Shaping a helical minibinder against a DUF484 family protein

The target was a DUF484 family protein from Pseudomonadota, and the sequence used may represent just one domain. The site was a mostly helical surface with a short loop at one edge, combining nonpolar side chains with scattered charges.

Target sequence: MTAAPAKTAKTIKKTATKSKPALKPAQVLSYLQNNPKFFETHREQLTEQFASGNTVPKKGRMGAGIISLHAAKAERVSRDAENLKVRHQQLISTARGNAEIAESIFTAVLGLIPCRTLADLRKYLQNSLSEQLDVEAIRLFKVGPEETATTLTADQINGLCPQDITTGPMDAAKHRILFGPKTSNIKSVCLMALSTDDDTLHGLLALGSTDATRFHAGQAVTLANFLRRATAGVLAHAS

Starting binder, 66 residues: MEEELEERFEEAMEEMIEILLYAYRSGKSREEAKSEFYRLMEDFKRARYALAEEQYKGDDDDFRFR

The two are predicted to dock like this:
Amino acid sequence: MTAAPAKTAKTIKKTATKSKPALKPAQVLSYLQNNPKFFETHREQLTEQFASGNTVPKKGRMGAGIISLHAAKAERVSRDAENLKVRHQQLISTARGNAEIAESIFTAVLGLIPCRTLADLRKYLQNSLSEQLDVEAIRLFKVGPEETATTLTADQINGLCPQDITTGPMDAAKHRILFGPKTSNIKSVCLMALSTDDDTLHGLLALGSTDATRFHAGQAVTLANFLRRATAGVLAHAS
Amino acid sequence: MEEELEERFEEAMEEMIEILLYAYRSGKSREEAKSEFYRLMEDFKRARYALAEEQYKGDDDDFRFR
Repeated sequence: MTAAPAKTAKTIKKTATKSKPALKPAQVLSYLQNNPKFFETHREQLTEQFASGNTVPKKGRMGAGIISLHAAKAERVSRDAENLKVRHQQLISTARGNAEIAESIFTAVLGLIPCRTLADLRKYLQNSLSEQLDVEAIRLFKVGPEETATTLTADQINGLCPQDITTGPMDAAKHRILFGPKTSNIKSVCLMALSTDDDTLHGLLALGSTDATRFHAGQAVTLANFLRRATAGVLAHAS
Repeated sequence: MEEELEERFEEAMEEMIEILLYAYRSGKSREEAKSEFYRLMEDFKRARYALAEEQYKGDDDDFRFR
């Protein structure tokens, strides 16, 4: 049962029914939007009408209808302003969090500069960068003719990471290759194919987390791609 | 306009990578490369805040010109 398209009826044909009760709310709203001074122009009549007809169960009956209308409008305006404030604060909080993540990544790649040997680079990535990025494990693999503890074949890397960056759940085959049998409980992984701009593949960088939700498909990868490109460039030169 | 901001992000990232790799190839220390890198980092952060405010821009017509 999937007739989702029928939904549009809600925006549309607000017109007109034949049987015609007086006015539908949408028609009133449209009129008011097109006549922004309506309440000012008709204030006296509206005041008189609401004072005489509106349901106000309390004292102050003459002013109570006007107060009830003003209270409802004030409540809506206040609610809209509060919703806008909440959205604004959420946007600022998100932007602040994103800036902090970006600053972490930028600071992390500056740490590549003193890594003069492959051993220095591997130590920095696996020890210091994992702490900086708050992931459980990082492994660096170079391209080599066969799989070893520190190398993978180009075919293996292309199979593991068919795109520049692949994020998703860990499985036993990937776990064995990337983190070995002793690093247990990695549940999500971010893989980065360390290719340079000339499309030469130099290696693979693997980030592993024990949190299954840390790395997932559909995740924004702009900052990860920055880390990937920086690391690939350094690796290419260090080799 | 949103496309233009995205392009500026990409240009800043390219420049930061070039600074990084130049420093690496030249044997510079981390500290020698740092100030220029941080200057671009601050520009990047400013652009991200501006982009976030633009996504929020339904609040004011005036904001759309910034």

Nothing here was measured: all structures were predicted, and each effect came from comparing computed interfaces. The starting binder laid two helices against the site and served as the first lead. Mutations always refer to the binder.

1. Here L20I/Y24M sharply lowered predicted binding. On the binder's first helix, L20 had rested against target V109, I113 and A230, while Y24 lay against I113, C115, V234 and H237 and hydrogen-bonded to the C115 backbone. Isoleucine branches closer to the backbone and methionine lacks a hydroxyl, so either could have spoiled the fit. The variant could not be placed reliably, leaving its contacts unknown.

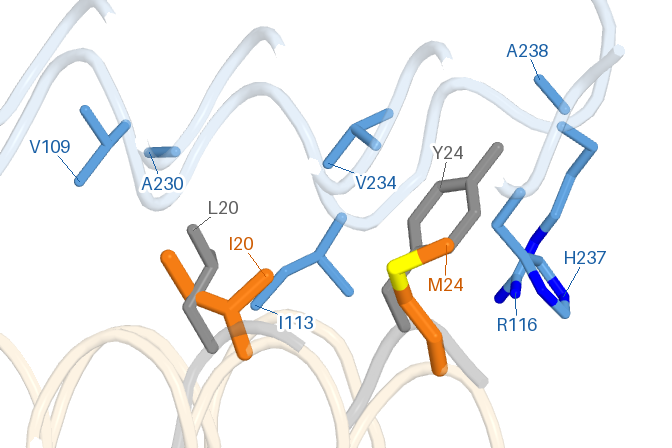
L20I/Y24M overlaid on the earlier pose near target V109, I113, V234 and H237, with old side chains gray, new ones orange and target residues blue. These views use one predicted model apiece and draw its polar contacts as dashes; some don't hold up in repeat predictions, and the text doesn't count them.

2. Variant L20K/A52E/Y56S showed a large loss in predicted affinity, and its pose was uncertain. Lysine brought charge to L20's nonpolar surroundings. On the binder's second helix, A52 had only grazed target L91 and A95, and serine removed the ring that Y56 set against target L84 and H88. Burying a charge seems a likely cost, though it was not tested alone.

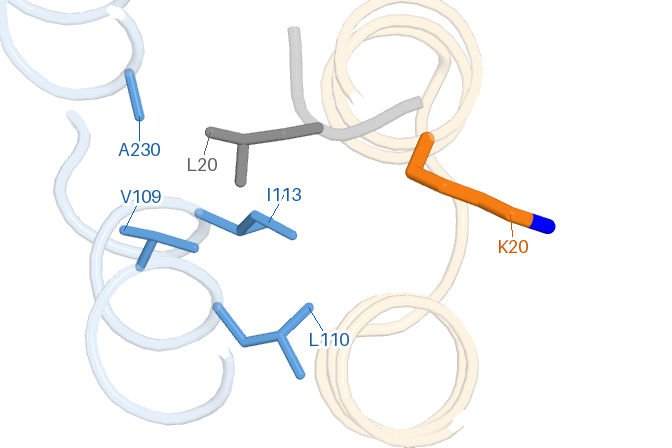
L20K overlaid on the earlier pose beside target V109, L110, I113 and A230.

3. Relative to the current lead, L21I/Y24V made a poorer predicted binder, with no dependable pose. Binder L21 had covered target G233, where the absence of a side chain allows a close approach. Isoleucine may have suited that surface less well, and valine offered neither tyrosine's reach nor its hydrogen bond.

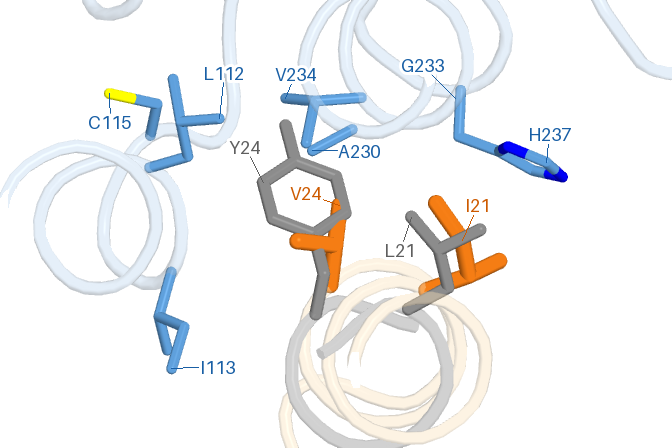
L21I/Y24V among target L112, I113, C115, G233, V234 and H237.

4. Here L20A/Y56W greatly weakened predicted binding and left the docking unresolved. Alanine removed most of the side chain that had reached target V109, I113 and A230, while tryptophan enlarged the ring that had met L84 and H88. With a branched, a charged and a small replacement all faring badly, binder position 20 appeared to favor leucine, although each had come with other mutations.

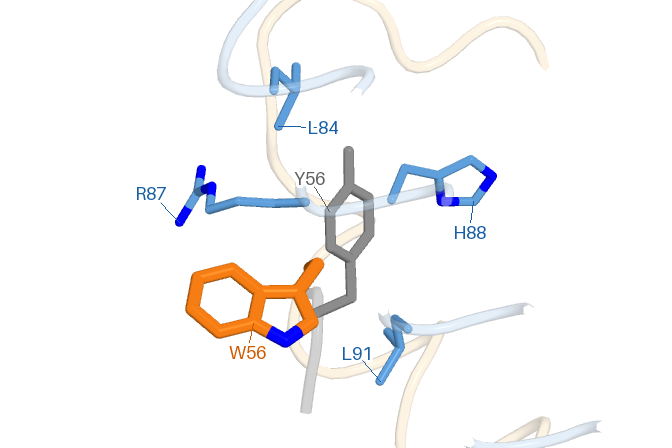
Y56W overlaid on the earlier pose beside target L84, R87, H88 and L91.

5. Variant I17V/K45L lost predicted affinity and had no trustworthy pose. Binder I17 had leaned on target F226 and R229, and valine shortened it. Binder K45 had touched target A99 and formed a salt bridge with E103. Leucine cannot form that bridge, which may have mattered with no replacement charge introduced.

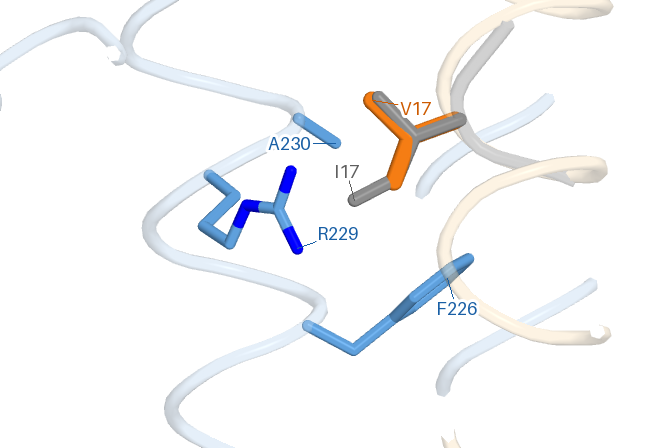
I17V overlaid on the earlier pose near target F226, R229 and A230.

6. Compared with the current lead, A33L/K34F/Y56F gave a much poorer predicted binder whose placement was unclear. On the second helix, binder A33 and K34 had only brushed target I113 and L110, respectively. Bulkier nonpolar groups might have crowded that edge, while Y56F removed a hydroxyl near target H88. Their effects could not be separated.

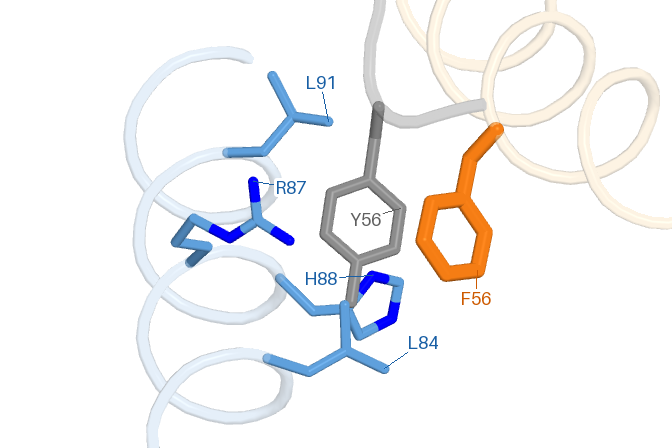
Y56F overlaid on the earlier pose near target L84, R87, H88 and L91.

7. Here G27N/Q55D cut predicted binding sharply, and no convincing pose emerged. Binder G27, in the loop between the helices, had lain at the fringe of target R116, and Q55 had just reached target L91. Such light contacts do not explain the loss. Glycine may have eased the turn, and aspartate is generally a poor helix former.

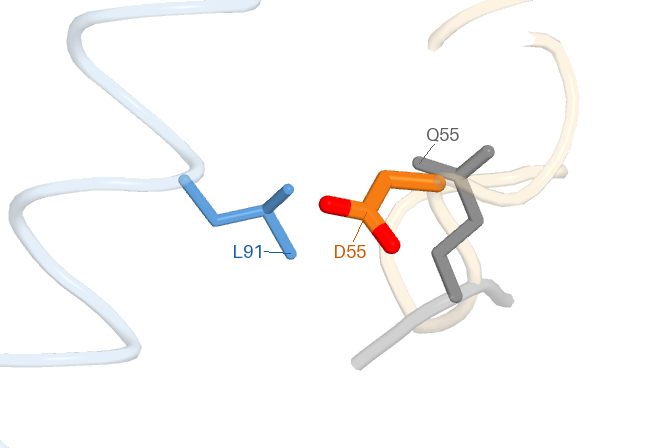
Q55D overlaid on the earlier pose next to target L91.

8. Variant E14K/D59F showed a steep fall in predicted affinity, with its position on the target in doubt. Binder E14, on the first helix, had formed a salt bridge with target R229, so lysine plausibly turned attraction into repulsion. Binder D59, at the end of the second helix, had held no consistent contact, and the role of phenylalanine there was unknown.

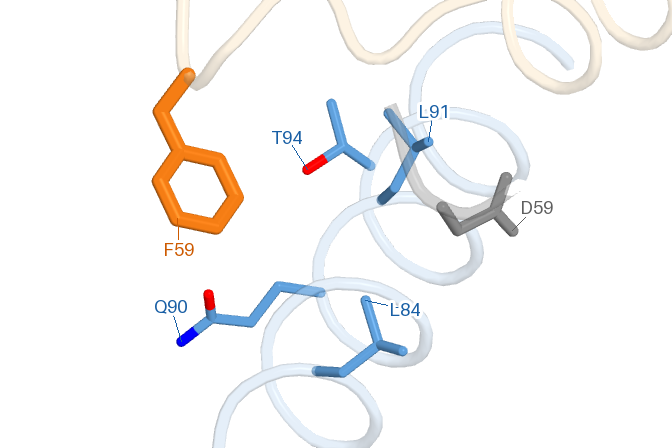
D59F overlaid on the earlier pose near target L84, Q90, L91 and T94.

9. Against the current lead, Y24I/Y38L was predicted to bind less well and could not be docked with confidence. Binder Y38 had rested on target L110 from the second helix, a nonpolar contact that leucine could in principle supply. Isoleucine at position 24, like methionine and valine, lacked the ring and hydroxyl, suggesting that nonpolar character alone was insufficient near target C115.

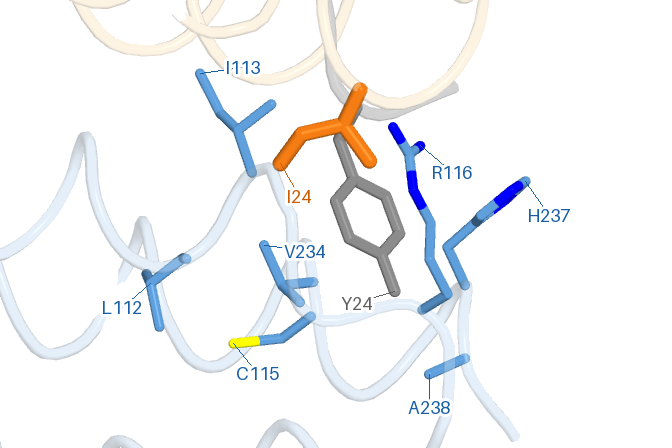
Y24I overlaid on the earlier pose near target I113, C115, V234 and H237.

10. Here L21V/Y56F reduced predicted binding greatly, again without a reliable pose. Valine shortened the side chain over target G233, and phenylalanine kept the ring that had met L84 and H88 but dropped its hydroxyl. Both mutations echoed earlier losing designs, so neither could be singled out.

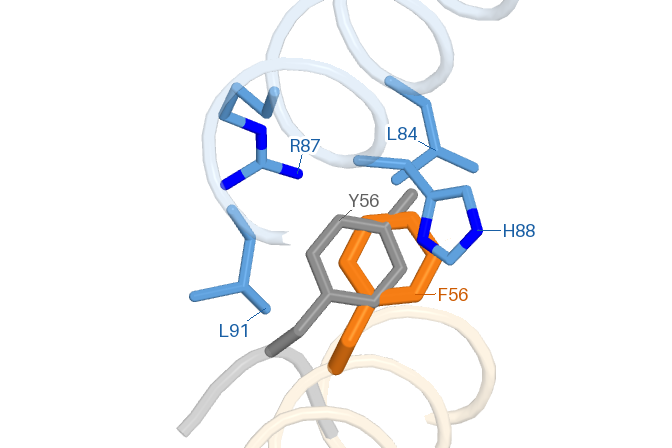
Y56F overlaid on the earlier pose beside target L84, R87, H88 and L91.

11. Variant M16G/I17L/Y38R gained predicted affinity and became the current lead, in a different pose. Binder M16 had touched target F106 and F226, whereas glycine made no lasting contact. Binder L17 kept target F226 and R229 and also reached A230, and R38 still lay against target L110, presumably through its nonpolar stem. Removing methionine may have let the first helix reseat, with leucine fitting where the shorter valine might not, but the credit belonged to the set.

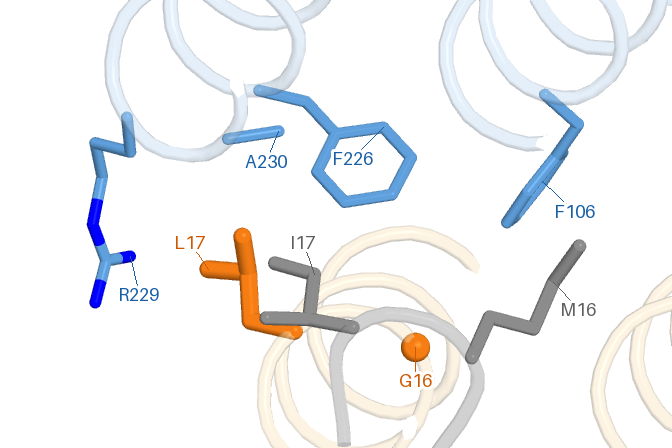
M16G/I17L near target F106, F226, R229 and A230.

12. Relative to the new lead, E14K/F65I made a weaker predicted binder, and the pose changed. The salt bridge from binder E14 to target R229 gave way to a glancing contact from lysine. Position 65, in the binder's tail, had no persistent contact before or after. Together with design 8, this pointed to the charge reversal as the likely cause.

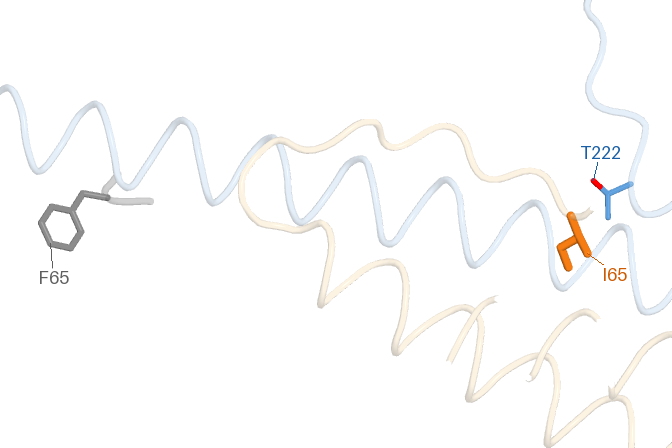
F65I near target T222, with the old binder overlaid on the new pose.

13. Here R46E/R48L raised predicted binding, and both second-helix mutations were carried forward. Position 46 stayed clear of the target with either residue. Binder R48 had touched target A99 and paired with E103, while L48 lay against N98 and A99, a patch that may suit a compact nonpolar group. Binder K45 bridged to target E103, perhaps making arginine dispensable. As the pose shifted, binder A33 gained target I113 and Y49 gained A95 and R96, while binder F9 lost target A102 and M41 lost L110.

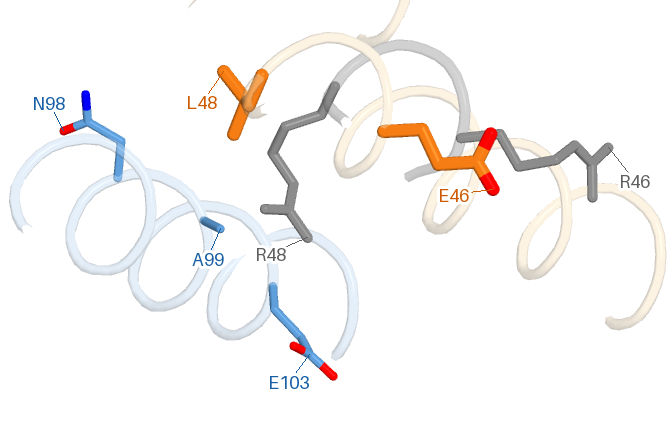
R46E/R48L near target N98, A99 and E103.

14. Variant Y49L/A52D showed a drop in predicted affinity. Binder Y49 had spanned target A95, R96 and A99, but leucine only skimmed R96. Aspartate lost alanine's faint contact with target L91 and A95. The pose moved, giving binder L20 and Y24 new contacts but pulling F9 off target F106 and L223, and A12 off F106. Poorer coverage by both helices probably outweighed the gains.

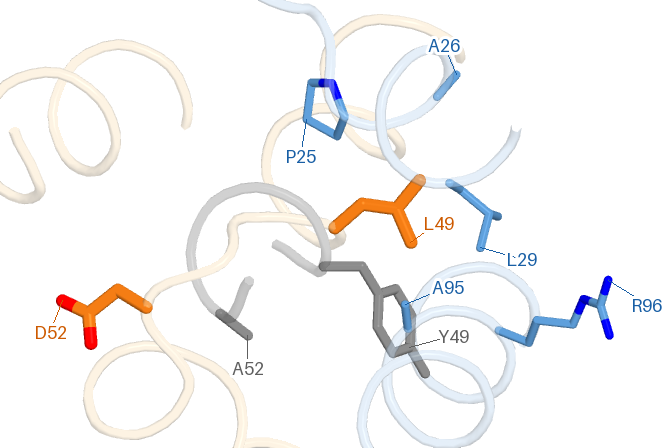
Y49L/A52D with target P25, A26, L29, A95 and R96, the old binder overlaid on the new pose.

15. Compared with the current lead, R30L/L40V/Y56W was a poorer predicted binder. Binder R30, early in the second helix, had hydrogen-bonded to the backbone of target I113 and C115, despite the like charge of nearby R116. Leucine gave up those bonds and touched target L110 instead. Valine lost L40's slight contact with target F106, while W56 added R87 and L91 to L84 and H88. In the shifted pose, binder L20 and Y24 gained contacts, but F9 left target F106, T222 and L223. The larger ring apparently could not make up for the losses.

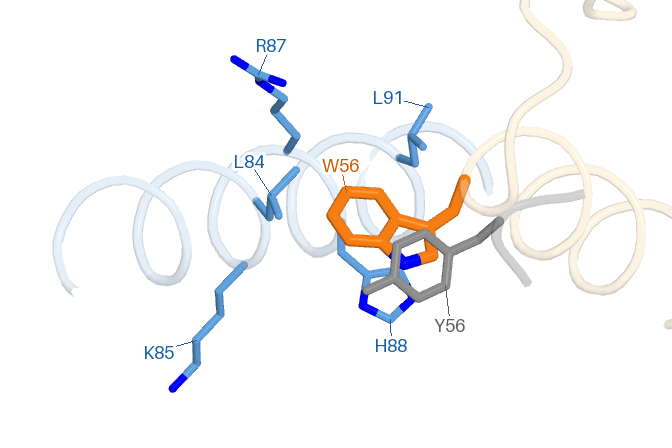
Y56W with target L84, R87, H88 and L91, the old binder overlaid on the new pose.

16. Here M41K/K45L strengthened predicted binding, and the pair was kept. Binder K41 preserved methionine's contact with target F106 and added a salt bridge to E103. Binder L45 surrendered its own bridge and settled against target A99 and E103. K45L had been part of a loss in design 5, on an earlier lead; this time the charge moved one helical turn, which plausibly freed position 45 for nonpolar contact. Binder K34, L40 and L48 also gained target P114, F106 and A95, respectively, while binder A33 lost I113.

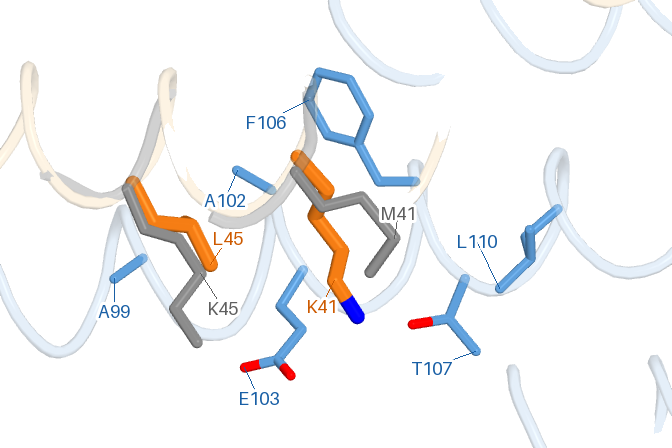
M41K/K45L near target A99, A102, E103, F106, T107 and L110.

The best design overall was design 16, carrying M16G/I17L/Y38R/M41K/K45L/R46E/R48L. It had a confidently modelled interface and was predicted to bind far better than the start.

Final sequence: MEEELEERFEEAMEEGLEILLYAYRSGKSREEAKSEFRRLKEDFLEALYALAEEQYKGDDDDFRFR

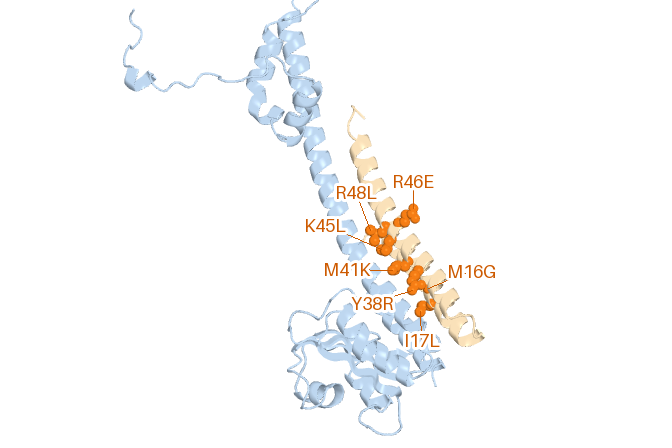
The whole final complex, with the target pale blue, the binder pale orange and side chains that differ from the start as orange spheres.

For this target, the predictions favor a nonpolar center, with aromatic binder residues F9, F37 and F44 around target F106, and binder leucines 17, 20 and 21 along the surface formed by target F226, I113, A230 and G233. On the second helix, they favor leucines at 45 and 48 and tyrosine at 49 around target A99.

At the edges, they favor binder Y24 and R30 hydrogen-bonding to the target backbone around C115, an acid at binder position 14 for target R229, and a base such as K41 for target E103. Binder Y56 beside target H88 seems worth keeping, since every design that replaced it fell behind.

They argue against charge or a small side chain at binder position 20, beta-branched residues at 20, 21 or 24, lysine at 14, and leaving target E103 without a partner. Because mutations always came in groups, each of these preferences remains an inference.